User: The target is a DUF4160 domain-containing protein.

Target sequence: MPTVLRVGGYRFFFYSMEGNEPSHIHVESGENVAKYWLEPVSLAMNDGFRSHELTKLRMLVIEHKNTFREAWDAHFGS

Starting antibody Fv: VH: QVQLVQSGAEVKKPGSSVKVSCKASGGTLRNSLVSWVRQAPGQGLEWMGGIIPADGSTNYAQKFQGRVTITADESTSTAYMELSSLRSEDTAVYYCARDDLLDLDGLVGFDVWGQGTLVTVSS VL: AIRMTQSPSSVSASVGDRVTITCRASQGKNIDLAWYQQKPGRAPKLLISTDSIRQSGVPSRFSGGGSGRGFTLTISSLQLEDFATYYCQQIDDYPFTFGQGTKVEIK

The predicted pose of the binder on its target:
């Protein structure tokens, strides 16, 4: 599970084998996990994060979108 | 330190519109939730709506839907609230306030407020 | 929309008294909530949010409590500068509604 970014106690990563899904990023903190699509940025899944925290995470994903897309393409692209 | 400076007080006639500005200095509003909150004389706080300038998303309280428009101009770090079809009960102090969505210290809420803009609606 | 019910509407107390203000949400499970202090003619000031996280510069006599849908703000030893109106606000789901306010008056 490659880590792409760590900030504010959050770990942004993707699984090494994601199949044919659209580009996305996972984020975890403690026992909480969420998934955001990158094109466009939107919440795909949430397990444990509160609503305002999800809004903050969405902003972090938007802020780092190019970094996440480049890391995704480098790992899963041709 | 971010500060929010609002436009000056206004006196309006019923049926007209008002547009209040809220300029950030010492920072940006791009990654903030910027809200407009009003307070009629002797009354409590009433959330009207807000915008996240980074993606342009807006949300309005149903009471104001159709009468309020909230916008932002990132080049000037300014948010605006326009309220149309004014009535006497719209007489209030209008505040802008922001919640920095990239601040990860765990604090929830609007930590920076403008000074308020008195709008008086009278004939 | 989530309605916030705040009580009491006012309280009269002396310097040194313990004051507790309550706020209850009409729905939701783990509501994100903030407490504000407002003095006459001034903008509200953020005091405390969920998990009793204080804004920088807020005295430790202010504490938050509760979870789920029921919340408290406590002033452990009231000071003269604490007379003001206090509001809760939920920041969980749009519209981000306020409680009706609690006016704290120094006796």
């Amino acid at each position: 599970m490659p880590t792409v970014l760590r900030v504010g106690g959050y770990r942004f990563f993707f699984y090494s084998m994601e199949g044919n899904e659209p580009s996305h990023i996972h984020v975890e903190s403690g026992e909480n996990v969420a998934k955001y699509w990158l094109e466009p940025v939107s919440l795909a899944m949430n397990d444990g994060f509160r609503s305002h925290e999800l809004t903050k995470l969405r902003m972090l994903v938007i802020e780092h979108k190019n970094t996440f897309r480049e890391a995704w393409d480098a790992h899963f692209g041709s | 330190q971010v500060q929010l400076v609002q436009s000056g007080a206004e006196v309006k006639k019923p049926g007209s519109s008002v547009k209040v500005s809220c300029k950030a200095s010492g920072g940006t509003l791009r990654n903030s939730l910027v809200s407009w909150v009003r307070q009629a004389p002797g009354q409590g706080l009433e959330w009207m709506g807000g915008i996240i300038p980074a993606d342009g998303s807006t949300n309005y309280a149903q009471k104001f839907q159709g009468r309020v428009t909230i916008t932002a101009d990132e080049s000037t770090s300014t948010a605006y609230m326009e309220l149309s079809s004014l009535r006497s009960e719209d007489t209030a102090v209008y505040y802008c306030a922001r919640d920095d969505l990239l601040d990860l210290d765990g604090l929830v809420g609007f930590d920076v407020w403008g000074q308020g803009t008195l709008v008086t609606v009278s004939s | 929309a989530i309605r916030m019910t705040q009580s009491p509407s006012s309280v009269s107390a002396s310097v040194g008294d313990r004051v507790t203000i309550t706020c209850r949400a009409s729905q939701g499970k783990n509501i994100d909530l903030a407490w504000y202090q407002q003095k006459p003619g001034r903008a509200p000031k953020l005091l405390i949010s969920t998990d009793s996280i204080r804004q920088s510069g807020v005295p430790s006599r202010f504490s938050g409590g509760g979870s789920g849908r029921g919340f408290t703000l406590t002033i452990s030893s009231l000071q003269l500068e604490d007379f003001a109106t206090y509001y809760c606000q939920q920041i969980d789901d749009y519209p981000f509604t306020f409680g009706q306010g609690t006016k704290v008056e120094i006796k």

All structures and binding outcomes here come from computer prediction, and none is an experimental measurement.

With the heavy chain (HC) and light chain (LC) each numbered sequentially, what does HC L107Q do?

Model: Predicted affinity is essentially unchanged, so the starting design remains the parent sequence. This CDR-H3 residue hydrogen-bonds to target K56 through its backbone, and glutamine keeps that bond. A contact made by the main chain can survive a different side chain, which probably explains the tolerance.

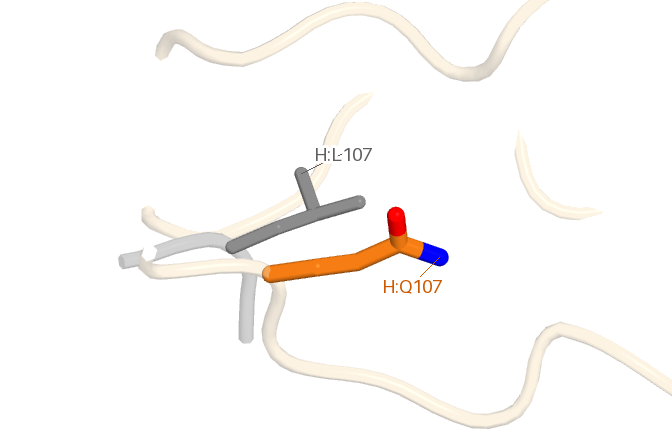
HC L107Q is shown with the old side chain in gray and the new one in orange; target residues, blue in the close-ups, are too distant to appear here. In every panel, a dashed line is a polar contact in that particular model; the discussion ignores those that don't recur across predictions.

User: What about HC L101N, in the same loop?

Model: This mutant is predicted to bind far worse. HC L101 rests against T55 and M59 on a target helix, whereas the asparagine mutant has no reliable placement on the target. Its contacts therefore can't be read, but a shorter, polar side chain plausibly makes a poor partner for methionine.

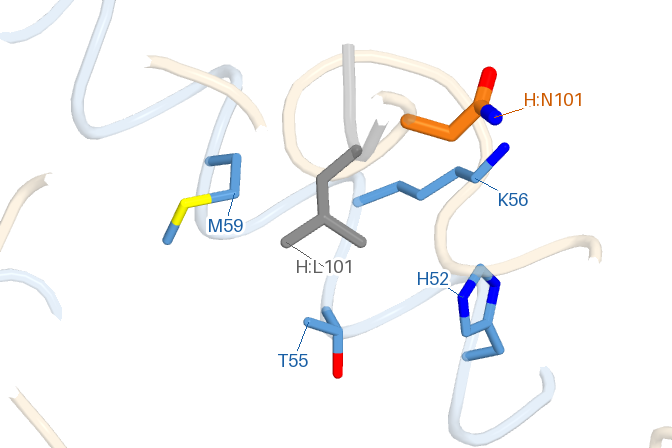
HC L101N is overlaid on the parent's pose, beside target H52, T55, K56 and M59.

User: How does HC D99E fare?

Model: Predicted affinity increases, and this mutant becomes the parent sequence. In CDR-H3, aspartate offers only a hydrogen bond to target H52. Glutamate keeps it, lies against that histidine and adds a salt bridge to target K56. The extra methylene seems to bring the negative charge within reach of the lysine. LC I91 also gains a backbone hydrogen bond to target H52.

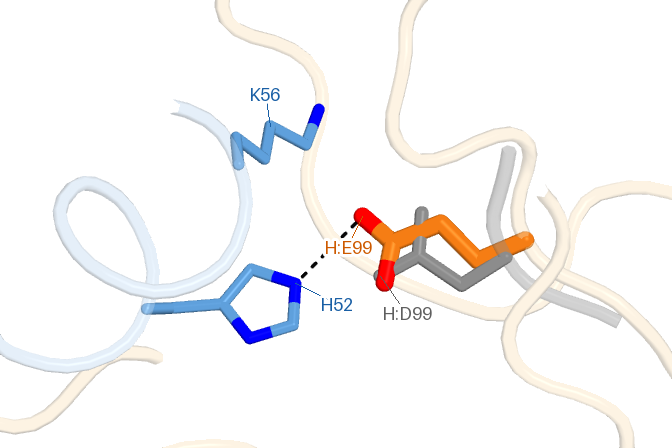
HC D99E is shown with target H52 and K56.

User: What happens with HC A54D in CDR-H2?

Model: It is predicted to bind worse. Alanine only grazes target M59, while aspartate presses against it, perhaps at the cost of putting a charge beside a nonpolar side chain. LC D92 gains contacts with target R50 and H52, but CDR-H3 loses packing against target T55 and Y10, along with the backbone hydrogen bond from HC D103 to target K56.

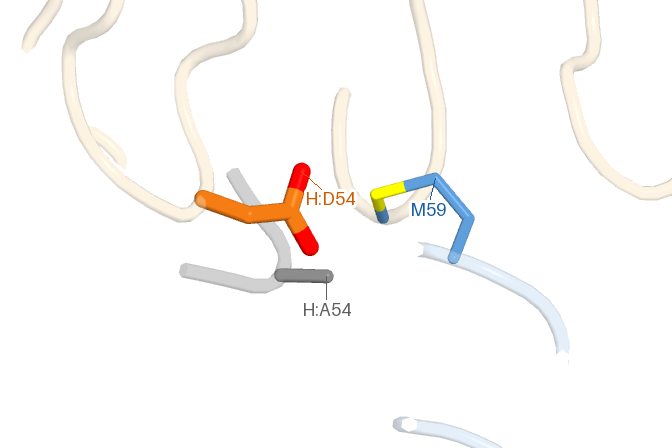
HC A54D appears next to target M59.

User: And HC D103N/LC K29V together?

Model: The pair is predicted to bind better, and both changes enter the parent sequence. HC N103 in CDR-H3 retains the aspartate's backbone hydrogen bond to target K56, and LC position 29 in CDR-L1 has no lasting target contact before or after.

Around them, HC L104 picks up target G8, and LC N30 and I31 settle against target R50. LC D32 stops packing against target H52, and LC D51 loses a salt bridge to target R50. The benefit may be indirect, and it can't be assigned to either change.

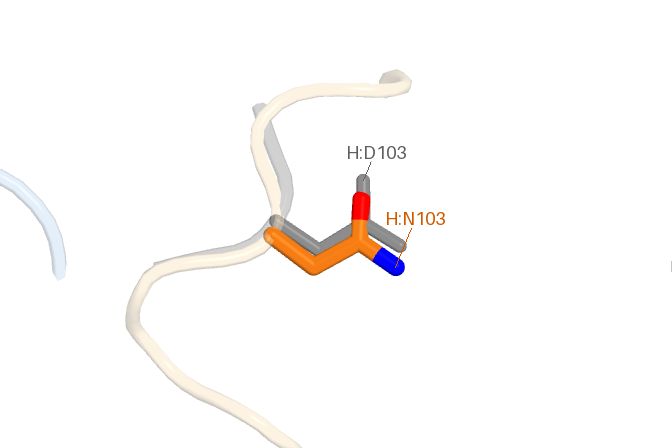
HC D103N is shown with no target residue near enough to draw.

User: What is the effect of HC D105P?

Model: Predicted affinity decreases sharply. Neither aspartate nor proline makes a consistent target contact, so the contacts don't explain the drop. Proline restricts the backbone and removes its amide hydrogen, which might disturb the shape of CDR-H3.

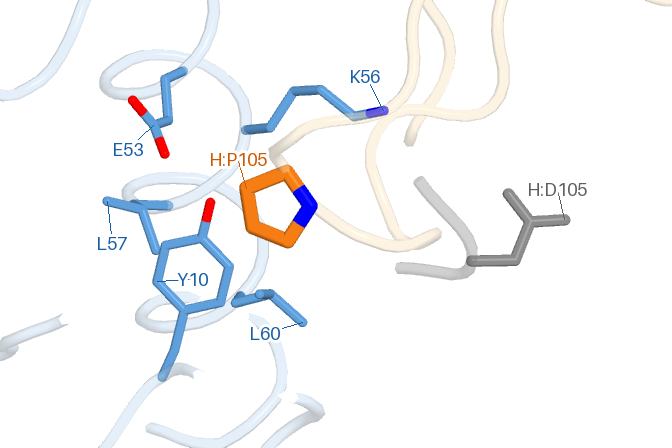
HC D105P is shown with the parent overlaid on the mutant's pose, near target Y10, E53, K56, L57 and L60.

User: What does HC I52G do?

Model: The mutant is predicted to bind much worse. Isoleucine in CDR-H2 leans on target M59, and glycine has no side chain to replace that contact. HC E99 also loses its salt bridge to target K56, while HC L104 and V108 come away from target Y10 and H52, respectively. New contacts from LC D92 to target R50 and H52 apparently can't compensate. The isoleucine may help seat the whole heavy chain.

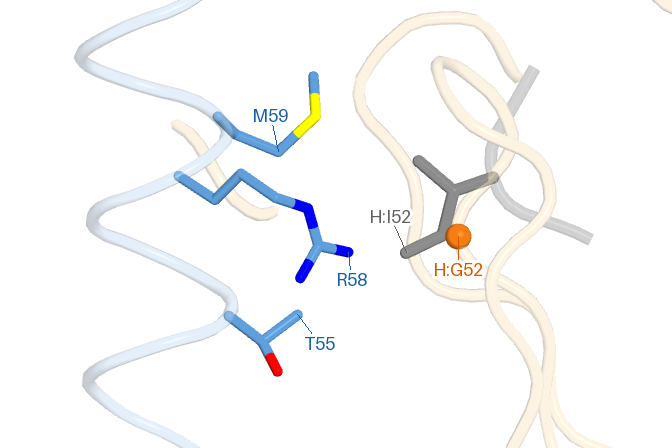
HC I52G is drawn with target T55, R58 and M59.

User: How about HC N31F in CDR-H1?

Model: Predicted affinity increases, so HC F31 joins the parent sequence. Asparagine's hydrogen bond to target E63 gives way to a ring lying across target M59, I62 and E63, and HC L101 gains packing against target K56. Covering this largely nonpolar stretch of helix is probably worth more than a hydrogen bond that water could also supply.

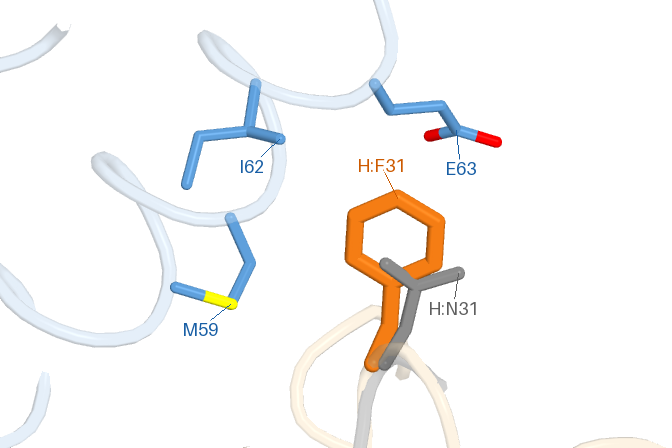
HC N31F is shown alongside target M59, I62 and E63.

User: What comes of HC E99H?

Model: This one is predicted to bind worse. Histidine hydrogen-bonds to target H52 and K56, but lacks glutamate's packing against the former and salt bridge to the latter. LC I91 also loses both its contacts with target H52. Hydrogen bonding alone seems an incomplete substitute for a negative charge beside the lysine.

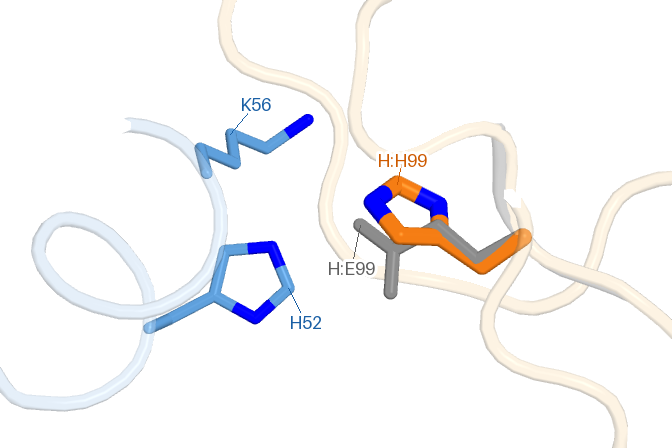
HC E99H appears with target H52 and K56.

User: And LC I91P, in CDR-L3?

Model: Predicted affinity decreases. Isoleucine both packs against target H52 and forms a backbone hydrogen bond to it, while proline hardly reaches it. LC N30 and I31 lose their packing against target R50 too. The rigid ring may alter how the light chain meets this end of the helix.

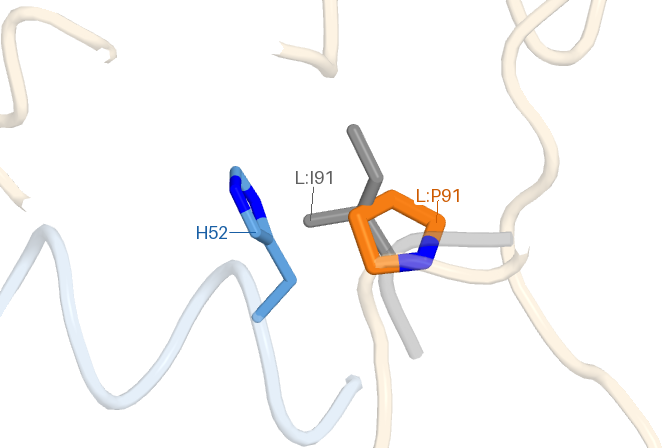
LC I91P is drawn beside target H52.

User: What does the combination HC I52K/L102I give?

Model: It gives a large decrease in predicted affinity. HC position 52 trades target M59 for T55 and places a positive charge close to target R58, where repulsion is likely. In CDR-H3, HC I102 keeps leucine's contacts with target M59 and L60 but not E63. Although HC A54 gains target I62, CDR-H3 loses its salt bridge and packing with target K56 and its contact with target Y10. This mutant alone can't separate the two changes.

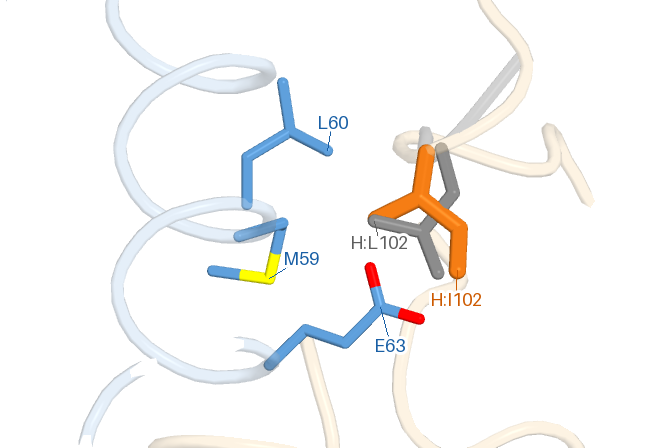
HC L102I, one of the two changes, is shown with target M59, L60 and E63.

User: How does HC E99D/L104F compare with the parent sequence?

Model: It is predicted to bind worse. Back at aspartate, HC position 99 keeps only its hydrogen bond to target H52. HC L104 in CDR-H3 nestles among target V7, G8, Y10 and L60, whereas phenylalanine gives up the first two and adds target K56. HC L102 also loses target E63, and LC I91 its hydrogen bond to target H52. Given the earlier D99E result, the reversal could account for the decline, leaving phenylalanine's own effect uncertain.

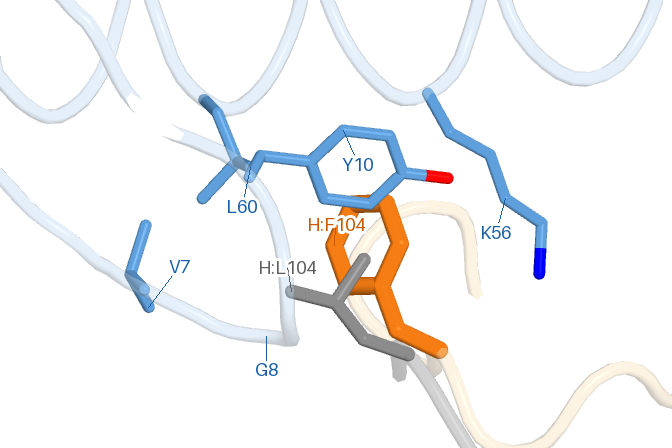
HC L104F is shown among target V7, G8, Y10, K56 and L60.

User: What about HC L102I on its own?

Model: Predicted affinity decreases. Target M59 and L60 stay in contact, but target E63 again drops out. Isoleucine branches closer to the backbone than leucine, so shape appears to matter even at equal size. The decline is smaller than with HC I52K/L102I, suggesting that the lysine adds harm in that pair.

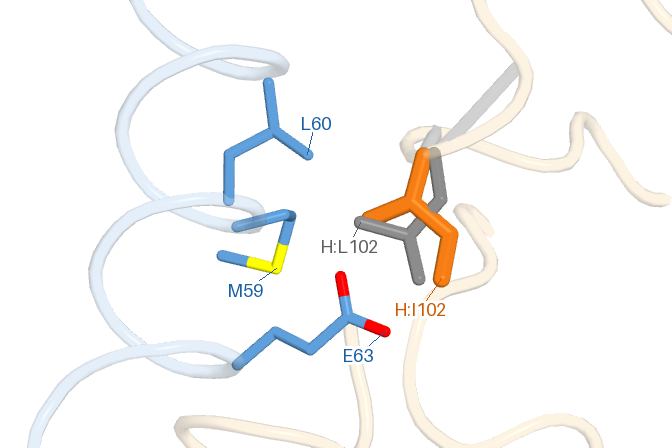
HC L102I appears beside target M59, L60 and E63.

User: What happens with HC L107P?

Model: The mutant is predicted to bind about as well as the parent sequence, which keeps its leucine. By now HC L107 only brushes target K56, and proline makes no stable contact. HC L104 loses target G8 at no evident cost. Together with the glutamine result, this suggests that the side chain at HC position 107 contributes little.

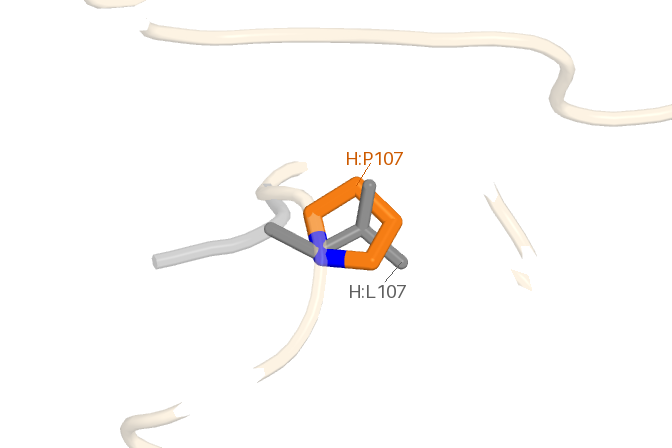
HC L107P is shown with no target residue within drawing distance.

User: And LC D92N?

Model: Predicted affinity goes down. Both aspartate and asparagine at this CDR-L3 position barely reach target S51, so their direct contacts don't explain it. Neighbouring LC I91 does lose its backbone hydrogen bond to target H52, which points to a possible indirect effect on the loop.

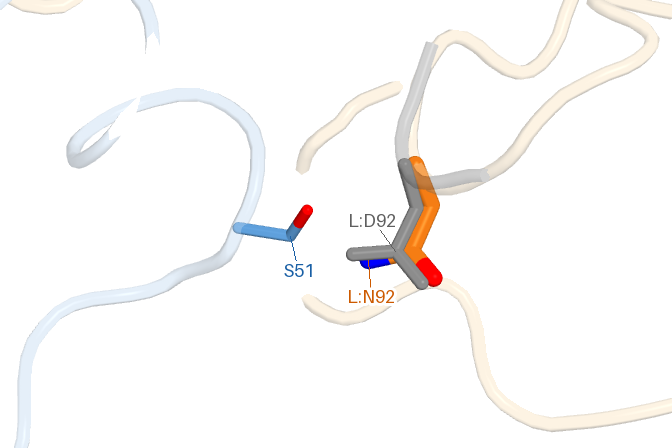
LC D92N is drawn next to target S51.

User: How does HC E99Q turn out?

Model: It is predicted to bind far worse. Glutamine has glutamate's length without its charge, and it holds neither target H52 nor K56. HC L101, L102 and L104 also lose target K56, E63 and Y10, respectively. Glutamate's advantage thus seems to combine charge and reach. Aspartate and histidine each retain some hydrogen bonding, which may be why they cost less than glutamine.

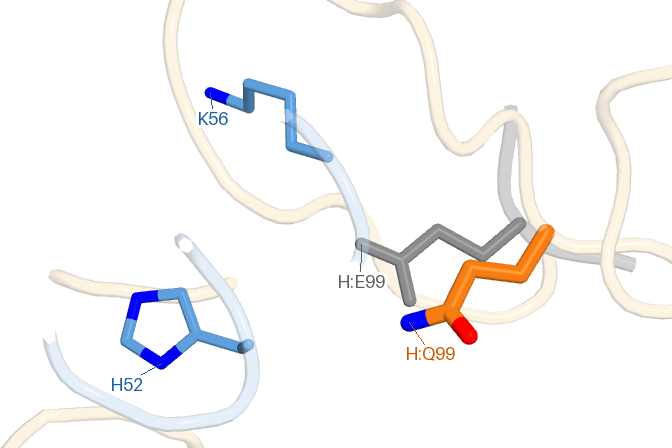
HC E99Q is shown near target H52 and K56.

User: What does HC S57W do in CDR-H2?

Model: Predicted affinity decreases. Serine scarcely meets target R58, while tryptophan lies against it. HC D55 gains target I62, and LC G28 and D92 gain contacts with target R50. However, CDR-H3 loses the salt bridge to target K56 and packing against target T55 and Y10. The bulky ring may shift the antibody, adding peripheral contacts at the expense of central ones.

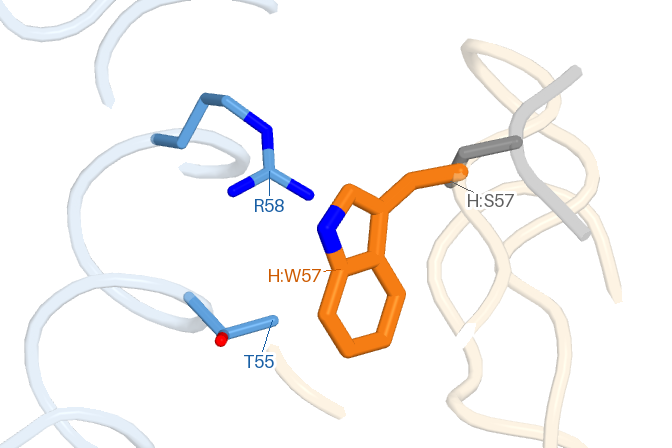
HC S57W appears with target T55 and R58.

User: What about HC L101E/LC D32N?

Model: This pair is predicted to bind much worse. HC E101 still lies against target T55 and M59 but loses leucine's contact with target K56. In CDR-L1, LC N32 gives up the salt bridge to target R50. Also gone are the HC E99 salt bridge, LC I31's packing against target R50 and LC I91's hydrogen bond to target H52. Burying a charge beside methionine and removing a charge pair could both hurt, but their shares are unknown.

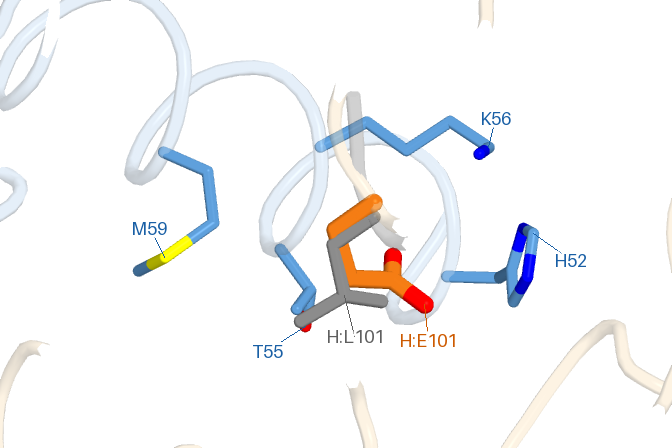
HC L101E is shown with target H52, T55, K56 and M59.

User: Which design is best overall?

Model: It carries HC N31F/D99E/D103N and LC K29V. It is predicted to bind far better than the starting design, and its interface is modelled with confidence.

Final sequence: VH: QVQLVQSGAEVKKPGSSVKVSCKASGGTLRFSLVSWVRQAPGQGLEWMGGIIPADGSTNYAQKFQGRVTITADESTSTAYMELSSLRSEDTAVYYCAREDLLNLDGLVGFDVWGQGTLVTVSS VL: AIRMTQSPSSVSASVGDRVTITCRASQGVNIDLAWYQQKPGRAPKLLISTDSIRQSGVPSRFSGGGSGRGFTLTISSLQLEDFATYYCQQIDDYPFTFGQGTKVEIK

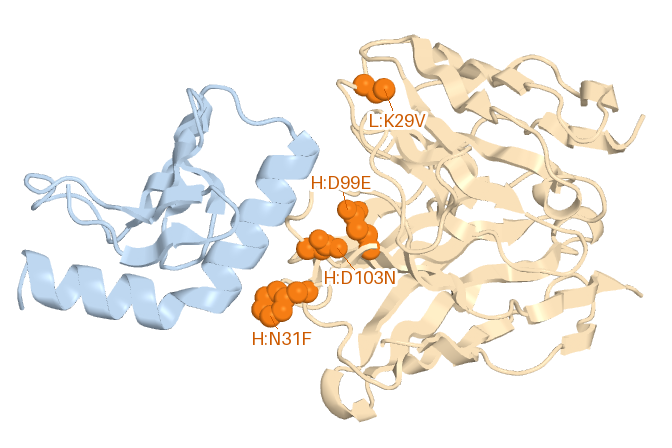
The whole final complex is shown with the target in pale blue, the antibody in pale orange and the side chains that differ from the start as orange spheres.

User: What does this target want from a binder?

Model: The predictions favor nonpolar cover for the target helix around M59, L60 and I62, supplied by phenylalanine at HC 31, isoleucine at HC 52 and leucines at HC 101 and 102. HC L104 extends that cover to target V7, G8 and Y10.

Around this patch, they favor acidic side chains facing the target's positive charges. The clearest case is glutamate at HC 99, which reaches both target K56 and H52. HC D55 pairs with target R58 and LC D32 with target R50, though neither is changed in isolation. HC V108 and LC I91 pack against target H52, LC N30 and I31 lie against target R50, and HC N103 bonds to target K56 through its backbone.

The predictions argue against polar or charged replacements at HC 52, 54 and 101 near target M59, removing the HC 52 side chain, and isoleucine at HC 102. They also disfavor neutralizing HC E99 or LC D92, tryptophan at HC 57, and proline at HC 105 or LC 91. Extra contacts at the rim appear worthwhile only if CDR-H3 keeps its modelled hold on target H52, K56 and the nonpolar patch.